Designing an antibody Fv against a DUF1292 protein

The target is a DUF1292 domain-containing protein from Clostridiaceae: MSEKTMKFTDDAGNKVEYAILEQKLINKTEYVAMAPVNDKSAVEIFKIAFDKNWNETLIQVESENELNMVRQVSSIKF

The starting Fv, with VH and VL each numbered sequentially: VH: EVQLVESGGGLVQPGRSLRLSCTASGFSFDQYRMSWVRQAPGKGLEWVAEIQNELFGIHTEYAESVKGRFTISRDDSKSIVYLQMNSLRTEDTALYYCTRDEAEFAMSSYTPYTWIDVWGKGTTVTVSS VL: DIQMTQSPSSVSASVGDRVTITCRASQSIGSNLNWYQQKPGKAPKLLIYAASNLQSGVPSRFSGSGSGTDFTLTISSLQPEDFASYFCQQDYSPPLTFGGGTKVEME

A model of the two together, with the target as the first chain:
Amino acid sequence: MSEKTMKFTDDAGNKVEYAILEQKLINKTEYVAMAPVNDKSAVEIFKIAFDKNWNETLIQVESENELNMVRQVSSIKF
Amino acid sequence: EVQLVESGGGLVQPGRSLRLSCTASGFSFDQYRMSWVRQAPGKGLEWVAEIQNELFGIHTEYAESVKGRFTISRDDSKSIVYLQMNSLRTEDTALYYCTRDEAEFAMSSYTPYTWIDVWGKGTTVTVSS
Amino acid sequence: DIQMTQSPSSVSASVGDRVTITCRASQSIGSNLNWYQQKPGKAPKLLIYAASNLQSGVPSRFSGSGSGTDFTLTISSLQPEDFASYFCQQDYSPPLTFGGGTKVEME
Repeated sequence: MSEKTMKFTDDAGNKVEYAILEQKLINKTEYVAMAPVNDKSAVEIFKIAFDKNWNETLIQVESENELNMVRQVSSIKF
Repeated sequence: EVQLVESGGGLVQPGRSLRLSCTASGFSFDQYRMSWVRQAPGKGLEWVAEIQNELFGIHTEYAESVKGRFTISRDDSKSIVYLQMNSLRTEDTALYYCTRDEAEFAMSSYTPYTWIDVWGKGTTVTVSS
Repeated sequence: DIQMTQSPSSVSASVGDRVTITCRASQSIGSNLNWYQQKPGKAPKLLIYAASNLQSGVPSRFSGSGSGTDFTLTISSLQPEDFASYFCQQDYSPPLTFGGGTKVEME
């Protein structure tokens, strides 16, 4: 059994793997808390979405109001 | 060892149904998008259908040529992908591959990139009167 | 739907030759382009993803380039095991589509 992760590539071409720490459904939107597998304290919040071509995509949550909404239901500090 | 093993192919008449199964082993099946790709005899490759993992809501997509007739589904507890094929036509005759799809996101744009990193051996479906 | 036009449909080549295969998309697909190799009687296998990234275990004589609509797979020095069919595939949007294939044959 492996840790649930999501794979990214940075601008330099390096592979970066994020652990999926928590997933919450809020008002029909799926939110995911993730952190690099090698730095679990660096938590980032994303929304799961599909673009107009039905491709899977992620939207980083940057607005403090939206972050606070996720904090209300999250078991993870960020 | 990562493996995908398809079964359920056979010879059927037009208008009939078949269900293909793909048994996965050697990896965390529930974390992967899975697909079916077919290859008609002597022809190229055609993507047929895909099914996402639970993180992406078990979302499905279909090729226009099979939409409404084929249904992809998954059973994560058994590590099996299914393709239910109804109202079969002669043009559905092909070798059907089960595939495991891999993905990465570009960090700057969150653009998804996907590819097929594991293929099964395929199961043959022949639709002929 | 995004059409992938692959050329040539076949090429005759000798061991040691440089082989170039092209793939054109009917609309811009950024770098969402993969290359697969298929030997007779076998399932395809991935060579290159995201236009230019070499899959683990694939020899460095294989390379991919291009973005937008025009893409190239290059085999810098053809080896005996490289005689096969090659397919491009876009992953920009469903339906996911493949090129028609290029058969690389011994001259």

All structures and outcomes here are computed, so each answer is a prediction and not a measurement.

Is the variant with VH Y32L and A106N predicted to bind more strongly than the starting design?

Prediction: No, weaker. In CDR-H1, VH Y32 only grazes target K7, and leucine makes no steady contact. In CDR-H3, VH 106 just brushes target T9 either way. The cost may be indirect, since neighboring contacts shift and VH R33 loses its salt bridge to target E56. The starting design remains the incumbent, the best so far.

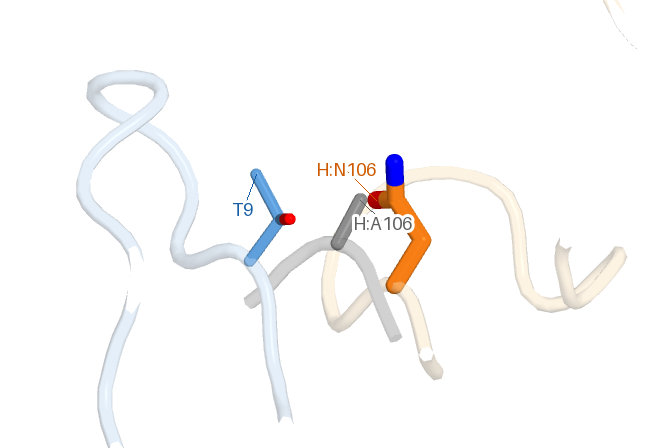
VH A106N beside target T9, with the old side chain gray, the new one orange and the target blue. Here and below, any dashes link polar atoms that lie close in one sampled model; the discussion ignores those that don't recur across predictions.

Do VH E104Q and Y110T undermine what the incumbent does well in the model?

Prediction: Yes, severely. In the incumbent's CDR-H3, E104 forms a salt bridge with target K15, while VH Y110 lies against target F8, F46, L58 and Q60. With both charge and ring removed, the complex cannot be placed reliably, and the blame cannot be divided.

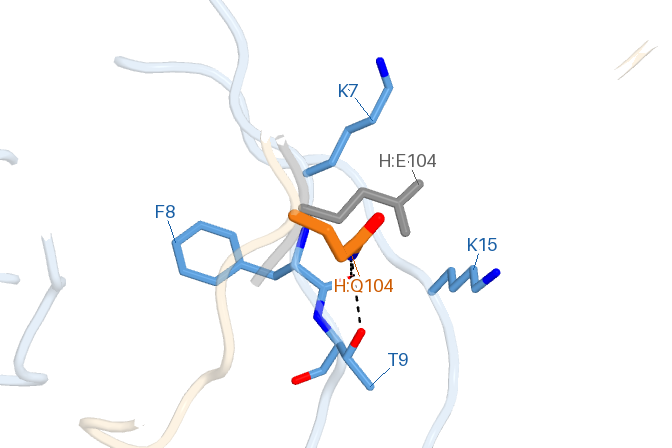
VH E104Q with target K7, F8, T9 and K15.

If the binder carried VL Y49I and Y92F, would its predicted binding get stronger?

Prediction: No, it would stay about the same. The framework swap at VL 49 removes a hydrogen bond to target K15, while F92 in CDR-L3 keeps the backbone hydrogen bond to target N55. Neither tyrosine hydroxyl seems essential.

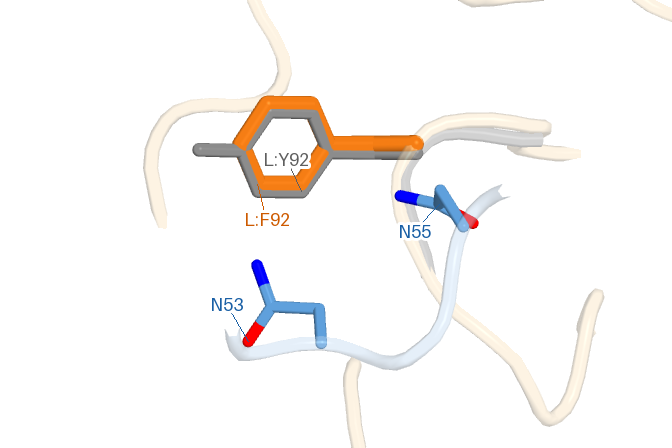
VL Y92F with target N53 and N55.

Is predicted binding lost with VH S108R plus VL Y49I and D91I?

Prediction: Yes, binding declines. Arginine turns a glancing CDR-H3 contact with target D11 into a salt bridge. However, VL I49 gives up the bond to target K15, VL I91 remains marginal at target N55, and VH F105 slips off target M6. An attractive new charge pair does not guarantee a better interface overall.

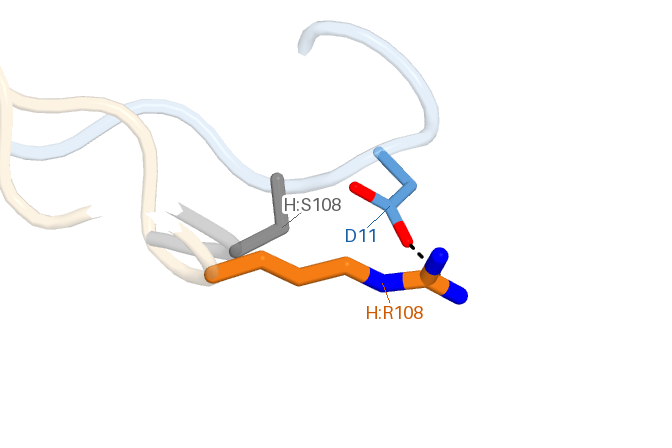
VH S108R with target D11.

If you tried VH Y110R, what outcome for binding would you anticipate?

Prediction: A decline. Tyrosine covers target F8, F46 and L58 and hydrogen-bonds to Q60, whereas arginine only skims target T9. This largely nonpolar patch probably offers little to a charged side chain.

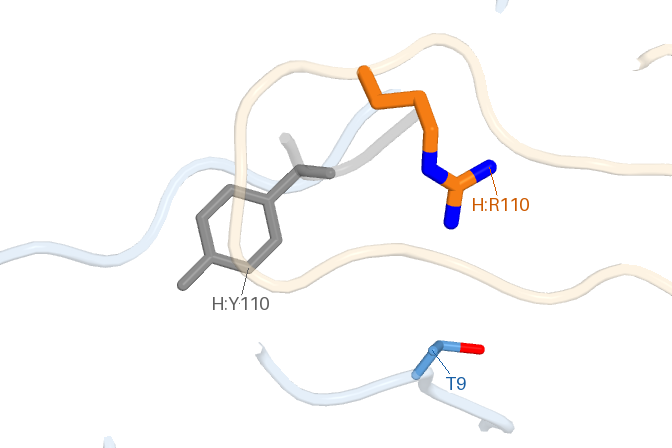
VH Y110R near target T9, with the old binder laid onto the new pose.

Is the VH A106Y variant expected to be a stronger binder than the incumbent?

Prediction: No, weaker. The ring rests on target T9, which alanine hardly reaches, but VH M107 loses its packing there, and VH E102 and E104 lose theirs on target K7. Extra bulk may displace the neighbors, which would also fit the earlier variant containing A106N.

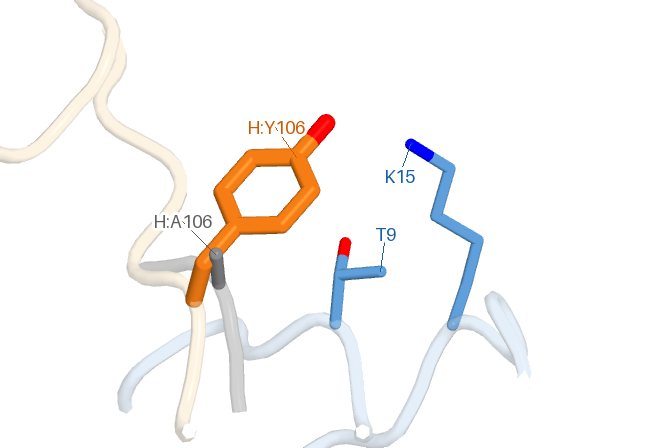
VH A106Y with target T9 and K15.

Does VH T114Y undermine the incumbent's modelled hold on the target?

Prediction: No, it builds on it greatly. Threonine at this CDR-H3 position has no steady contact, while tyrosine lies against target E56 and hydrogen-bonds to it. VH Y110 gains a backbone bond with target L58 and loses its bond to Q60, VH L55 gains a backbone bond to target Q23, and VH R33 loses its bridge to target E56. The benefit may come from both the longer reach and this resettling. The variant becomes the incumbent.

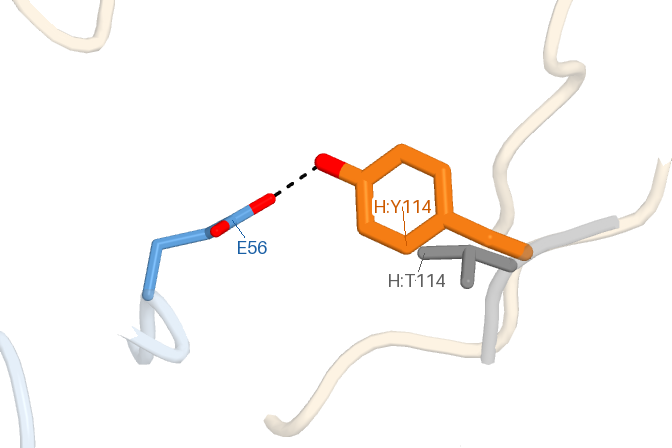
VH T114Y with target E56.

If the binder carried VH M107N and T111L, would its computed binding get stronger?

Prediction: No, it would weaken sharply. VH M107 spreads across target F8, T9, D10, V16 and Y18. Asparagine keeps the backbone bond with T9 but packs only against D10. VH L111 moves closer onto target T57, apparently too little to offset the lost nonpolar contact, though the swaps are not tested separately.

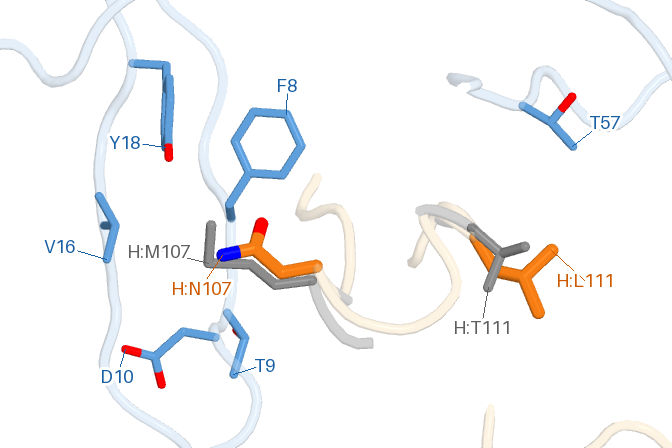
VH M107N and T111L with target F8, T9, D10, V16, Y18 and T57.

Is modelled binding lost with VH Q31E and F56L?

Prediction: Yes, it declines. VH E31 stays against target K4 but drops a hydrogen bond to the backbone of target E3. In CDR-H2, F56 spans target M6, I48 and E56, while leucine retains only I48, suggesting that this surface suits a broad ring.

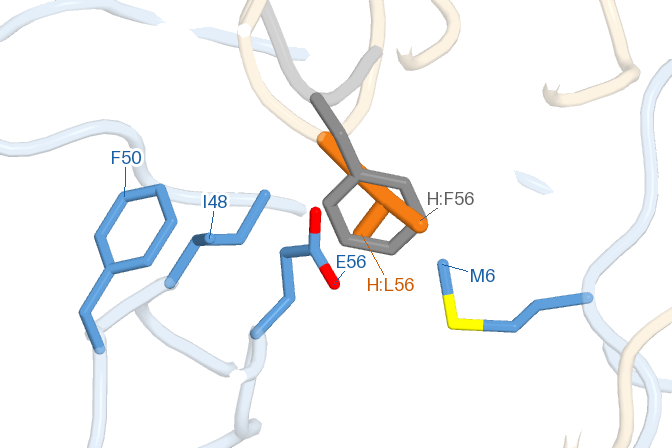
VH F56L with target M6, I48, F50 and E56.

What would you expect for binding if you tried VH E104I and Y110G?

Prediction: An improvement. VH 104 trades its salt bridge to target K15 and hydrogen bond to T9 for packing along target K7, F8, T9 and K15. Branched isoleucine suits strands and can lean on the hydrocarbon stems of lysines. VH G110 lacks the ring but keeps the backbone bond with target L58, and VH M107 now reaches target F46, perhaps compensating. Both swaps are carried forward.

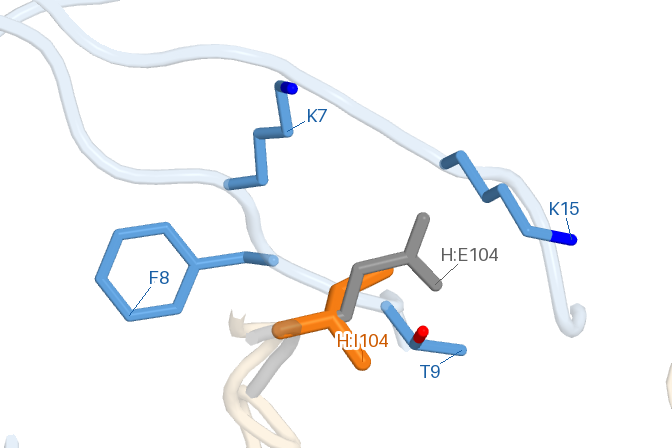
VH E104I with target K7, F8, T9 and K15.

Is the VH L55I variant a stronger predicted binder than the incumbent?

Prediction: No, equivalent. Both isomers at this CDR-H2 position touch target M6 and make a backbone hydrogen bond to Q23. Isoleucine exchanges packing on target Q23 and V32 for I20, seemingly an even trade. Leucine stays.

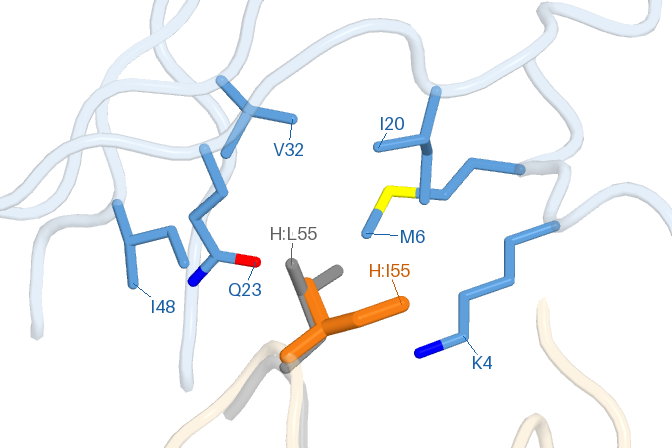
VH L55I with target K4, M6, I20, Q23, V32 and I48.

Do VH Q52E, L55F and G110Y undermine the incumbent's predicted binding?

Prediction: Yes, by a wide margin. In CDR-H2, Q52 hydrogen-bonds to target E56, while glutamate puts a negative charge beside that acid. VH F55 adds target I20 and I48 but loses the backbone bond to Q23. VH Y110 packs against target L58 and Q60, with its backbone bond moving from L58 to T57. Repulsion is a plausible cause, although either ring may contribute.

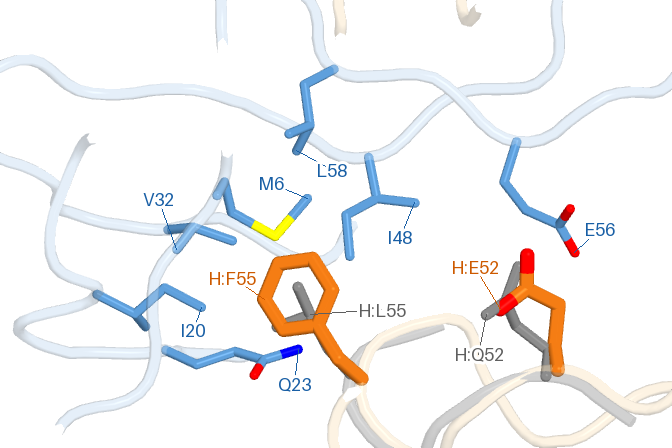
VH L55F and Q52E with target M6, I20, Q23, V32, I48, E56 and L58.

If the binder carried VH M107L and T111S with VL S93A, would its modelled binding get stronger?

Prediction: Yes, it would get stronger. VH L107 keeps target F8, F46 and Q60 and the backbone bond with T9, exchanging Y18 for D10. VH S111 comes just within reach of target T57, and VL A93 sits against target N53 as serine does. Less flexible than methionine, leucine may settle more readily, but the gain belongs to the set. All three swaps enter the incumbent.

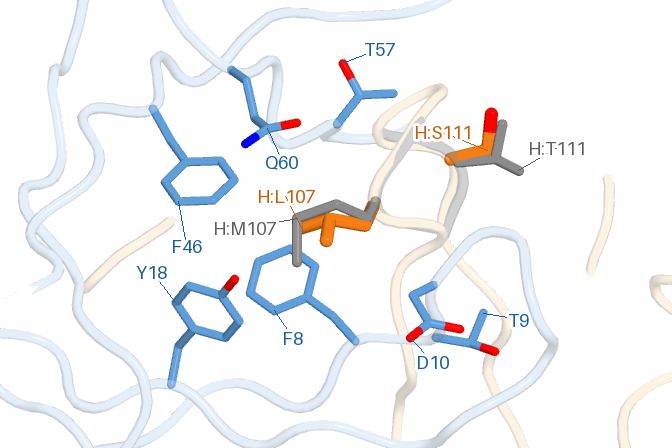
VH M107L and T111S with target F8, T9, D10, Y18, F46, T57 and Q60.

Is computed binding lost with VH L55V and S109I plus VL Y92L?

Prediction: Yes, it declines steeply. The shorter VH V55 keeps target I20 and its backbone bond but no longer packs against M6, Q23 or V32. VH I109 loses serine's faint contact with target I59, and VL L92 leaves target N53. Thinner packing at several sites is the likely reason.

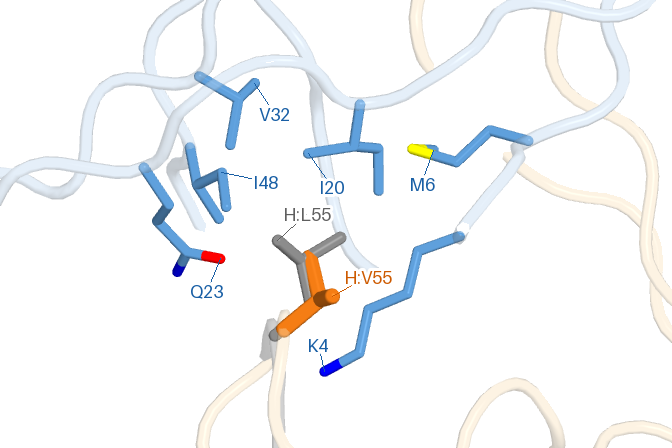
VH L55V with target K4, M6, I20, Q23, V32 and I48.

If you tried VH Q31K and F105Y with VL Y92N, what would you anticipate for binding?

Prediction: A decline. VH K31 no longer rests on target K4, possibly because the lysines repel, and VL N92 loses the packing on target N53. VH Y105 keeps phenylalanine's contacts, so any cost of its hydroxyl does not show in them.

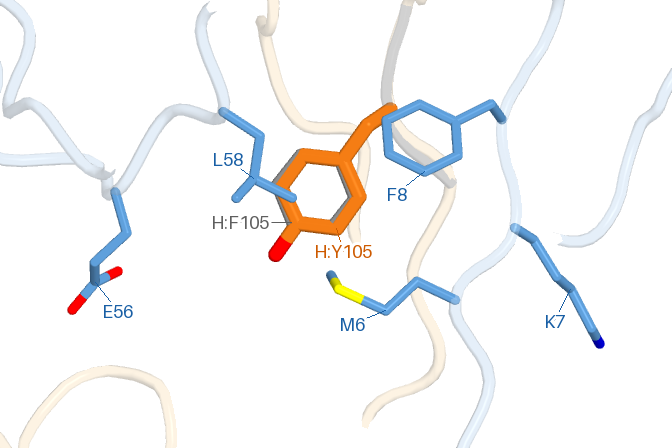
VH F105Y with target M6, K7, F8, E56 and L58.

Is the variant with VH Q52L, E102R and F105V predicted to bind more strongly than the incumbent?

Prediction: No, far weaker. No reliable arrangement emerges, so only the old contacts offer clues. VH Q52 is by now marginal at target E56, but E102R reverses a charge paired with target K7, and F105V removes the ring lying on target M6, F8 and L58.

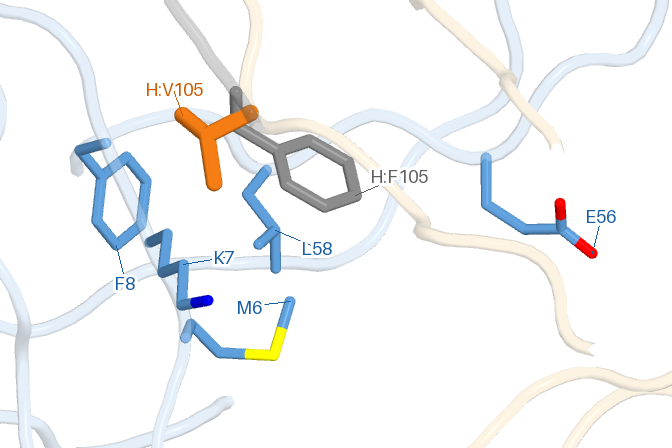
VH F105V with target M6, K7, F8, E56 and L58, the variant laid onto the earlier design's pose.

Do VH E102Y and F105V undermine what the incumbent achieves in the model?

Prediction: Yes, severely. VH Y102 touches target K7 but cannot form the salt bridge. VH V105 retains the backbone bonds with target K7 and T9 and the contact with F8, yet falls short of M6 and L58. Backbone pairing seems to need support from the side chains.

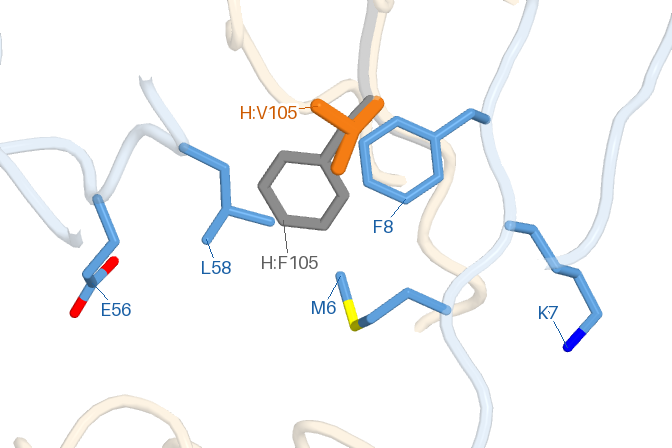
VH F105V with target M6, K7, F8, E56 and L58.

If the binder carried VH F105M and P112I with VL Y92L, would its predicted binding get stronger?

Prediction: No, it would weaken greatly. VH M105 keeps the ring's partners and adds target F46. VH 112 moves from skimming target N55, E56 and T57 to touching M6. VL L92 again leaves target N53, and VH S108 loses a hydrogen bond to target D11. These contacts do not readily explain so large a drop; losing the rigidity of proline and phenylalanine may matter.

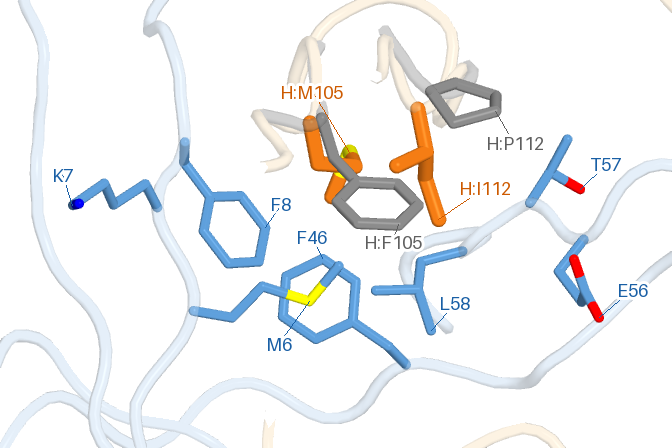
VH F105M and P112I with target M6, K7, F8, F46, E56, T57 and L58.

The best design overall carries VH E104I, M107L, Y110G, T111S and T114Y with VL S93A. It is predicted to bind far better than the start, with a confidently modelled interface.

Its sequence: VH: EVQLVESGGGLVQPGRSLRLSCTASGFSFDQYRMSWVRQAPGKGLEWVAEIQNELFGIHTEYAESVKGRFTISRDDSKSIVYLQMNSLRTEDTALYYCTRDEAIFALSSGSPYYWIDVWGKGTTVTVSS VL: DIQMTQSPSSVSASVGDRVTITCRASQSIGSNLNWYQQKPGKAPKLLIYAASNLQSGVPSRFSGSGSGTDFTLTISSLQPEDFASYFCQQDYAPPLTFGGGTKVEME

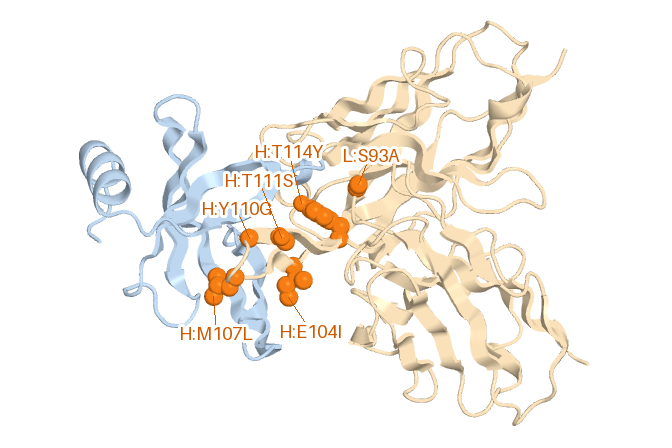
The whole final complex, with the target pale blue, the binder pale orange and side chains that differ from the start as orange spheres.

The predictions favor a CDR-H3 that pairs its backbone with the target's strands: VH F105 with target K7 and T9, VH L107 with target T9, and VH G110 with target L58. Around target F8 they favor nonpolar side chains, namely isoleucine at VH 104, phenylalanine at 105 and leucine at 107. Tyrosine at VH 114 gives the only gain traced to a single swap, although its contact with target E56 does not persist in the final model.

Beside that core, the models favor leucine or isoleucine at VH 55 and phenylalanine at VH 56 over target M6, and an aromatic ring at VL 92 near target N53. The acids VH D30 and E102 remain paired with target K4 and K7.

They disfavor bulk at VH 106 and arginine at VH 110. With less certainty, because these swaps come in groups, they also disfavor an acid at VH 52 facing target E56, positive charges facing target K4 or K7, a small polar residue at VH 107, and smaller side chains at VH 55, 56 or 105.